The target was an SRPBCC domain-containing protein from Actinomycetes: MAEDLLSVSTVVEATPAAVWRVLTDGRSAWWPGMLFEPEVGACLTETWEEDGETLRATGTVVGSDALRRLDFVWSEPHWHGTLAVSIRLASVGSGTEVTVIEQGFTSIDAPSTLLAEHVAGWRFHLDRLVQALRNPNRIPD

The starting design was a 64-residue minibinder: MKYPYTIEFGELDDHIEVRAPKDLSDREYIKIYYDVAQYLKKNGRKPIPVSLDDGLIIVIFKEN

In silico complex, binder last:
């Protein structure tokens, strides 16, 4: 298993179009701190609170193939570069497999725990995505 | 800082249940996900997808 790359996936009983909508237009329902328009070149920011501090990651959307793939790069101030993320949708039966691939951990000289922290974060966010698809009427604001 | 949660093995068994309070922040739940994953790794098991509902986290694993 390469320490440079993580892969986290889930299968949801929804069409790729429904998943794409929740990933883009409906993202505030499950990931309110993650802000971007799904267009190549768009700025991306994620903000969150930790121990009373507001923390922030910034990045850029580098690929957007509706219903199939969303790609971005992002960084935090203390990383020595960027990580690359690809979120991929594939039809599987009547549902969709959502796969997150993130890579570049060795290139940014990441702390030894960072990859495992990101696996946990992606698992959590994918579980939230699945919940949002089960309850589409719970879109905030 | 550790949050109140428990780890229980199912009787037959291919899963762990983790119970945490509802209304934690996303970051607090992510820390629980991380702690569960580290626990599973130390016990020779792989983390697999979980369901988060009302503060219950279900982790299903395969033994190797």

The site centered on a target helix running through Ala116, Ala120, Phe124, Asp127 and Gln131, beside a mostly acidic stretch from Glu46 to Glu50. The binder met it with its first helix and third strand. All structures and outcomes came from computation, with no assay behind them. Each mutant was built from, and compared with, the best design so far, called the incumbent.

## Mutant 1

Tyr34→Phe removed the hydroxyl from a binder helix residue resting on target Ala116 and Glu117. Affinity was expected to stay about the same, and the starting design was retained. Phenylalanine kept both contacts, suggesting that the hydroxyl added little.

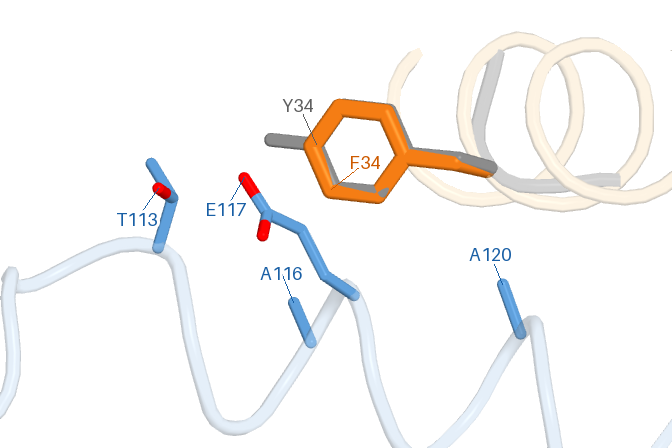
Tyr34→Phe near target Ala116 and Glu117, with the old side chain gray, the new one orange and target residues blue. These views use one predicted model apiece and draw its polar contacts as dashes; the text goes by what most predictions agree on, which may be fewer bonds.

## Mutant 2

Asp26→Phe replaced a helix residue that touched target Phe124 and formed a salt bridge with target Arg128. The substitution was expected to reduce affinity sharply. No reliable binding arrangement emerged, perhaps because a bulky, neutral ring suited this spot less than a small acid.

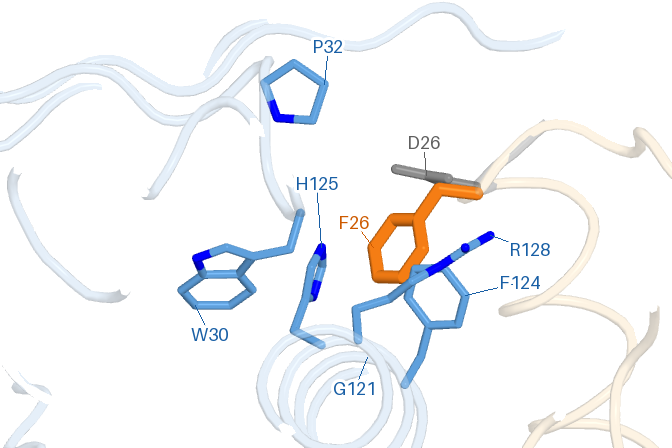
Asp26→Phe, overlaid on the earlier pose, near target Phe124 and Arg128.

## Mutant 3

Asp26→Arg, Tyr29→Phe, Tyr34→Trp and Ser51→Tyr came together. On the target, Asp26 had paired with Arg128, Tyr29 had leaned on Phe124, Tyr34 had covered Ala116 and Glu117, and Ser51 had grazed Asp127. A large reduction in affinity was expected, and the binder could not be placed with confidence. A positive charge near target Arg128 was a plausible cause, though no substitution was isolated.

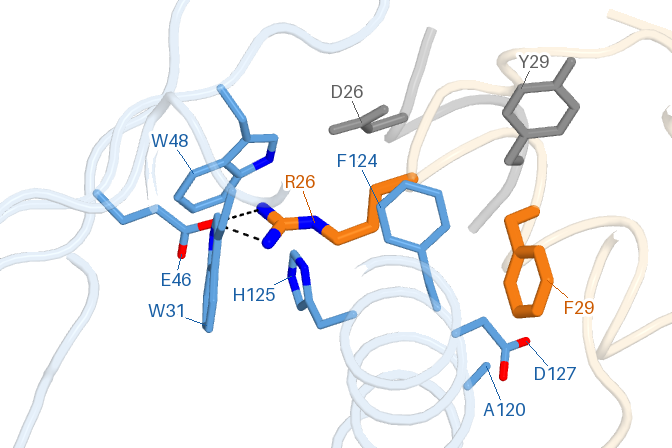
Asp26→Arg and Tyr29→Phe, with target Trp31, Glu46, Phe124 and His125.

## Mutant 4

Pro49→Ser and Leu52→Pro altered the binder's third strand. Pro49 had rested on target Arg123, while Leu52 had touched target Phe124 and made a backbone hydrogen bond to target Gln131. The pair was expected to reduce affinity. Ser49 only brushed target Asp127, and Pro52 lay against target Phe124 and Arg128 without that hydrogen bond. Proline, which fits poorly in strands, may have disturbed the local backbone.

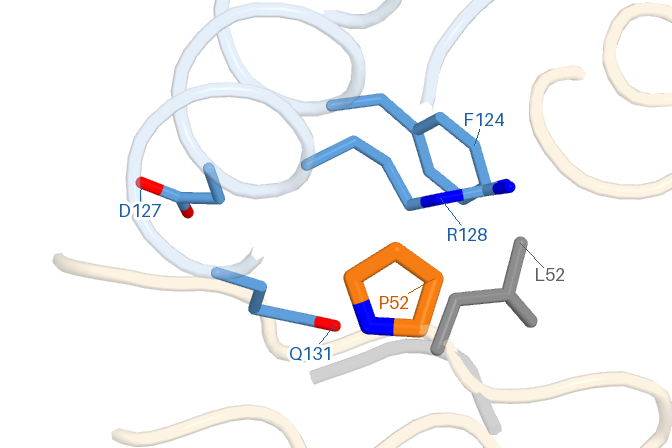
Leu52→Pro near target Phe124, Arg128 and Gln131, with the old binder overlaid on the new pose.

## Mutant 5

Leu52→Phe enlarged the same strand residue beside target Phe124 and Gln131. This was expected to reduce affinity. Phe52 kept those contacts and added packing and a backbone hydrogen bond with target Asp127, so the contacts left the decline unexplained.

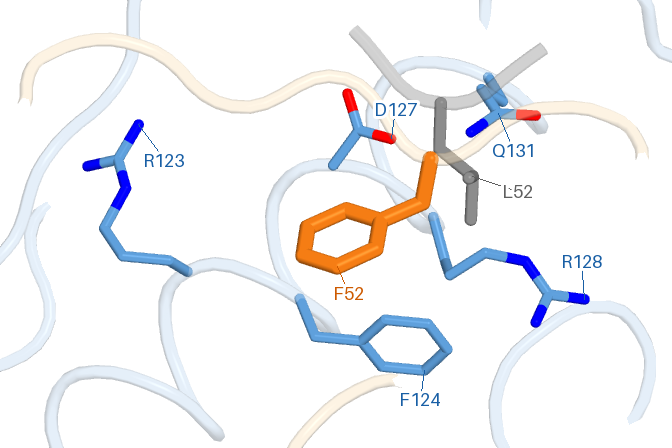
Leu52→Phe among target Phe124, Asp127 and Gln131.

## Mutant 6

Glu28→Met changed a helix residue with no lasting target contact, while Pro49→Ser again removed the proline resting on target Arg123. Together they were expected to enhance affinity, and this mutant became the incumbent.

Met28 settled against target Glu50, and Ser49 skimmed target Asp127. The binder shifted, its Arg27 gaining a salt bridge to target Glu76 and its Val50 reaching target Phe124. Binder Asp26 lost its bridge to target Arg128, and binder Tyr33 its hydrogen bond to target Asp127. Removing a negative charge near the acidic stretch may have helped, but the credit belonged to the pair.

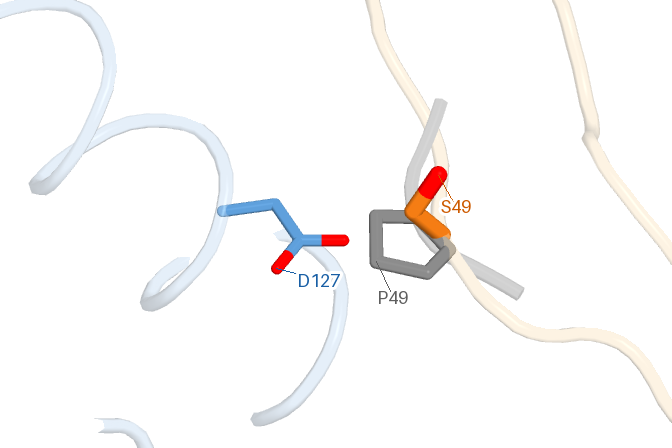
Pro49→Ser beside target Asp127, with the old binder overlaid on the new pose.

## Mutant 7

Leu12→Gly, Tyr34→Phe, Ala37→Val and Lys41→Glu were combined. Only Tyr34 had steadily touched the target, at Ala116, Glu117 and Ala120. The set was expected to enhance affinity, and all four were carried forward. Phe34 kept the same neighbors and the others remained out of steady contact, so the interface offered no clear explanation.

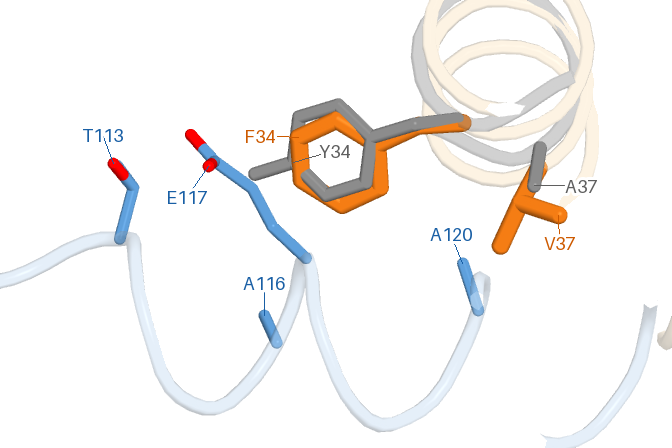
Tyr34→Phe and Ala37→Val, with target Ala116, Glu117 and Ala120.

## Mutant 8

Tyr33→Phe took the hydroxyl from a helix residue lying against target Ala120, Arg123 and Phe124. Affinity was expected to fall steeply, and no dependable pose was found. The hydroxyl apparently mattered, although its hydrogen bond to target Asp127 had already gone and the incumbent's contacts did not show why.

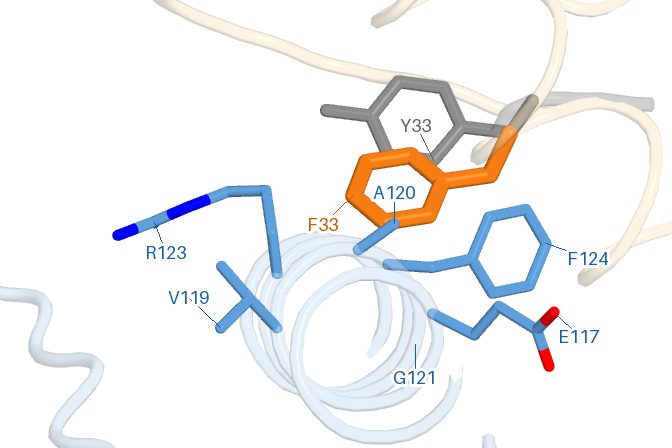
Tyr33→Phe, overlaid on the earlier pose, near target Ala120, Arg123 and Phe124.

## Mutant 9

Ile30→Met and Phe34→Leu reshaped the binder's helical face. Ile30 had fitted against target Gly121, Phe124 and His125, and Phe34 against target Ala116, Glu117 and Ala120. The combination was expected to reduce affinity. Met30 kept its neighbors, but Leu34 lost target Ala116, and binder Leu52 came away from target Phe124. A flexible methionine and a smaller leucine may have covered the target helix less snugly.

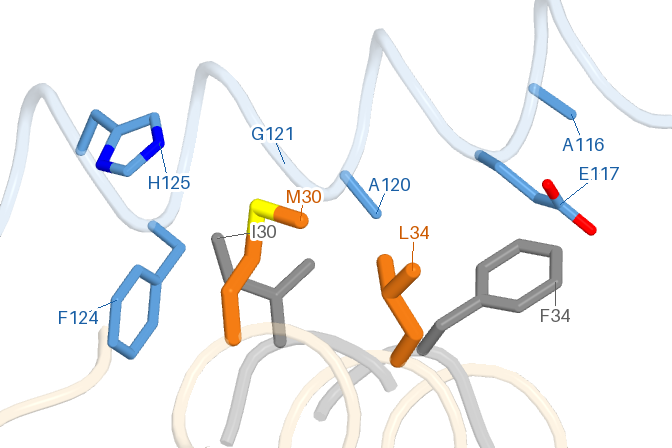
Ile30→Met and Phe34→Leu along the target helix from Ala116 to His125.

## Mutant 10

Met1→Asn was paired with Arg27→Glu. Met1 had only glanced target Asp51, whereas Arg27 had rested on target Trp48 and formed salt bridges with target Glu46 and Glu76. The pair was expected to reduce affinity greatly, and the complex had no trustworthy pose. Placing an acid between glutamates was the likelier cause, though it was not tested alone.

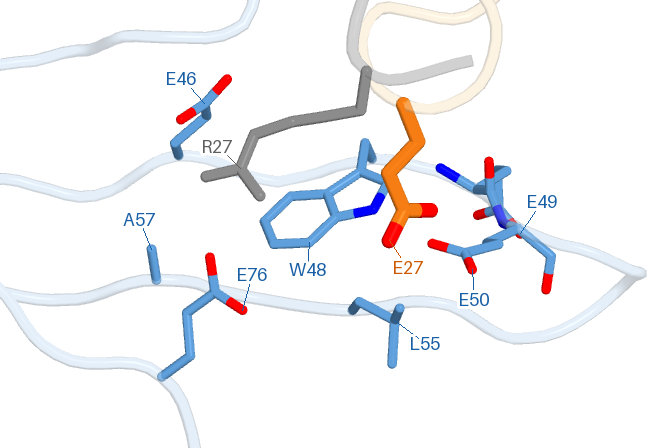
Arg27→Glu, overlaid on the earlier pose, near target Glu46, Trp48 and Glu76.

## Mutant 11

Val50→Thr altered a strand residue that touched target Phe124 and Asp127 and hydrogen-bonded to the latter through its backbone. It was expected to enhance affinity, and the mutant became the incumbent. Thr50 kept these contacts and added a side-chain hydrogen bond to target Asp127, while binder Asp53 gained one to target Gln131. Threonine probably suited the spot by preserving valine's branched shape while offering the carboxylate a hydroxyl.

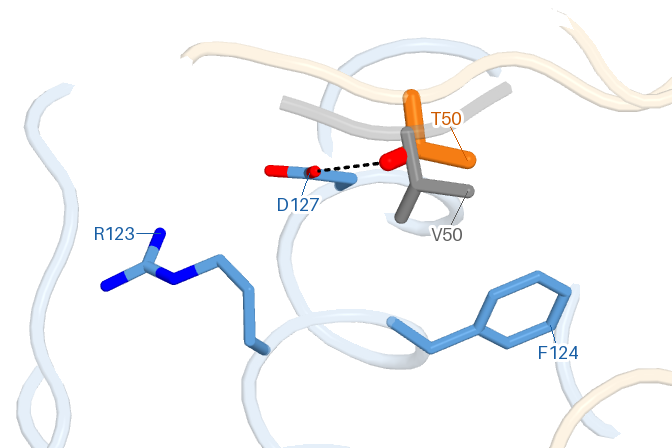
Val50→Thr beside target Phe124 and Asp127.

## Mutant 12

Tyr33→Met put a flexible chain in place of the ring against target Ala120, Arg123 and Phe124. A severe reduction in affinity was expected, with no convincing placement of the binder. Taken with Tyr33→Phe, this suggested that hydrophobic bulk alone was insufficient here.

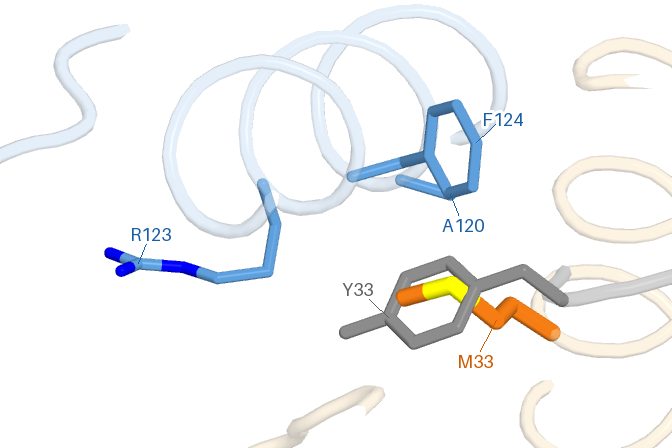
Tyr33→Met near target Ala120, Arg123 and Phe124.

## Mutant 13

Asp53→Lys reversed the charge of a strand residue that hydrogen-bonded to target Gln131 and formed a salt bridge with target Arg138. This was expected to reduce affinity drastically. Lys53 held no steady target contact, presumably because it could replace neither interaction and was repelled by the arginine.

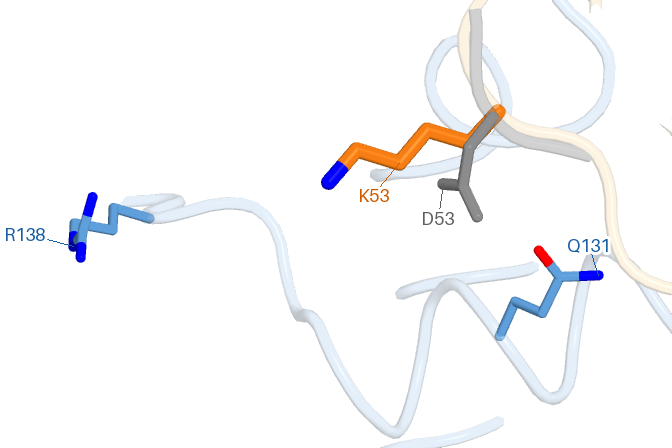
Asp53→Lys near target Gln131 and Arg138.

## Mutant 14

Lys31→Glu changed a helix residue that lay along target Glu50 in a salt bridge. Affinity was expected to drop sharply, and the binder's position became uncertain. An attraction had probably turned into repulsion.

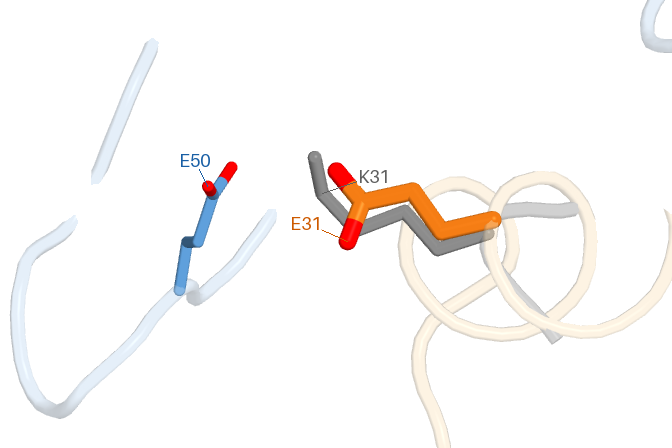
Lys31→Glu, overlaid on the earlier pose, beside target Glu50.

## Mutant 15

Thr6→Ile, Lys31→Arg, Thr50→Val and Leu52→Pro came together. Thr6 had made no steady target contact. Lys31 had paired with target Glu50, Thr50 had hydrogen-bonded to target Asp127, and Leu52 had made backbone hydrogen bonds to target Arg128 and Gln131. The set was expected to reduce affinity heavily.

Arg31 kept the salt bridge but not the packing. Val50 gave up the side-chain hydrogen bond, Pro52 lost the backbone bond to target Arg128, and binder Asp53 parted from target Gln131. Weakened hydrogen bonding along the strand probably contributed, but no single substitution could be blamed.

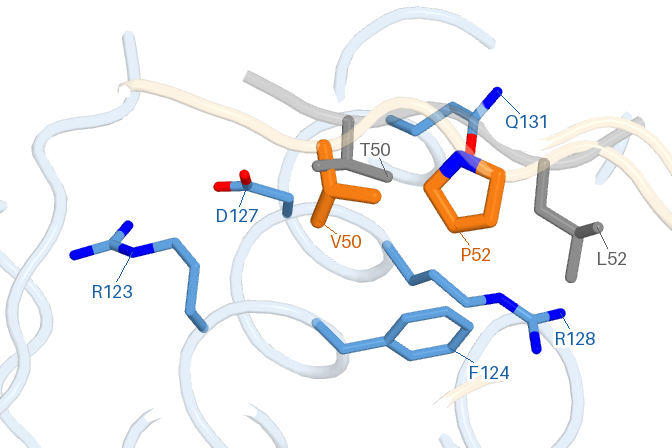
Thr50→Val and Leu52→Pro, with target Phe124, Asp127, Arg128 and Gln131.

## Mutant 16

Ile30→Ala shortened the side chain against target Gly121, Phe124 and His125, and Leu52→Pro replaced the leucine against target Phe124 and Arg128. They were expected to reduce affinity. Ala30 reached only target Phe124, and Pro52 lost the backbone bond to target Arg128. Side-chain hydrogen bonds from binder Thr50 and Asp53 also disappeared, suggesting that both helix and strand had loosened.

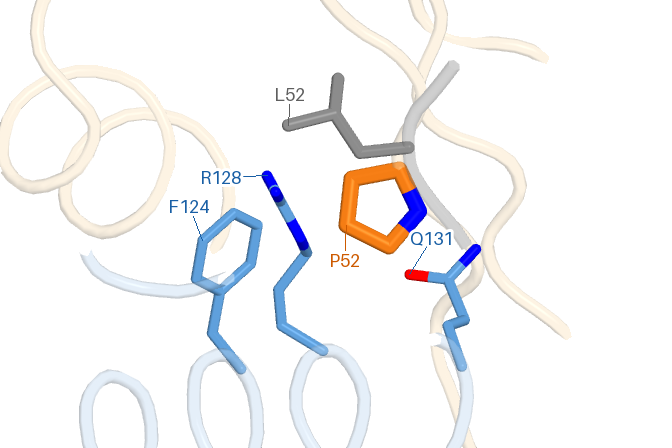
Leu52→Pro near target Phe124, Arg128 and Gln131.

## The final design

Mutant 11 was the best overall, with a confidently modelled interface and a large expected enhancement of affinity over the start. It carried Leu12→Gly, Glu28→Met, Tyr34→Phe, Ala37→Val, Lys41→Glu, Pro49→Ser and Val50→Thr.

Its sequence was: MKYPYTIEFGEGDDHIEVRAPKDLSDRMYIKIYFDVVQYLEKNGRKPISTSLDDGLIIVIFKEN

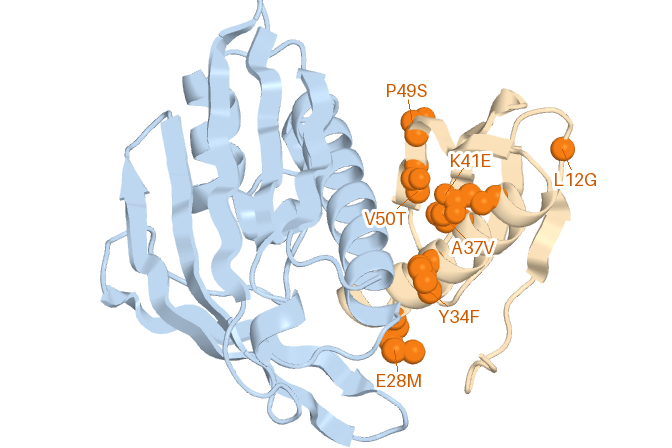
The final complex, with the target pale blue, the binder pale orange and the substituted side chains as orange spheres.

## What the target asked of a binder

The predictions favored a binder helix that covered the target surface from Ala116 to His125 with Tyr29, Ile30, Tyr33 and an aromatic residue at 34. Position 33 preferred tyrosine specifically, whereas 34 accepted tyrosine or phenylalanine. On the binder strand, they favored threonine at 50 to engage target Asp127, and leucine at 52 against target Phe124 and Arg128.

They also favored complementary charges: binder Arg27 and Lys31 toward the target's glutamates, with neutral Met28 alongside, and binder Asp53 toward target Arg138. Binder Asp26 was best retained, even though it ended near the like charge of target Glu46. The changes to avoid were charge reversals at these positions, a bulky residue at 26, and phenylalanine or proline at 52. The evidence against proline, and against the reversals at 26 and 27, came only from combined substitutions.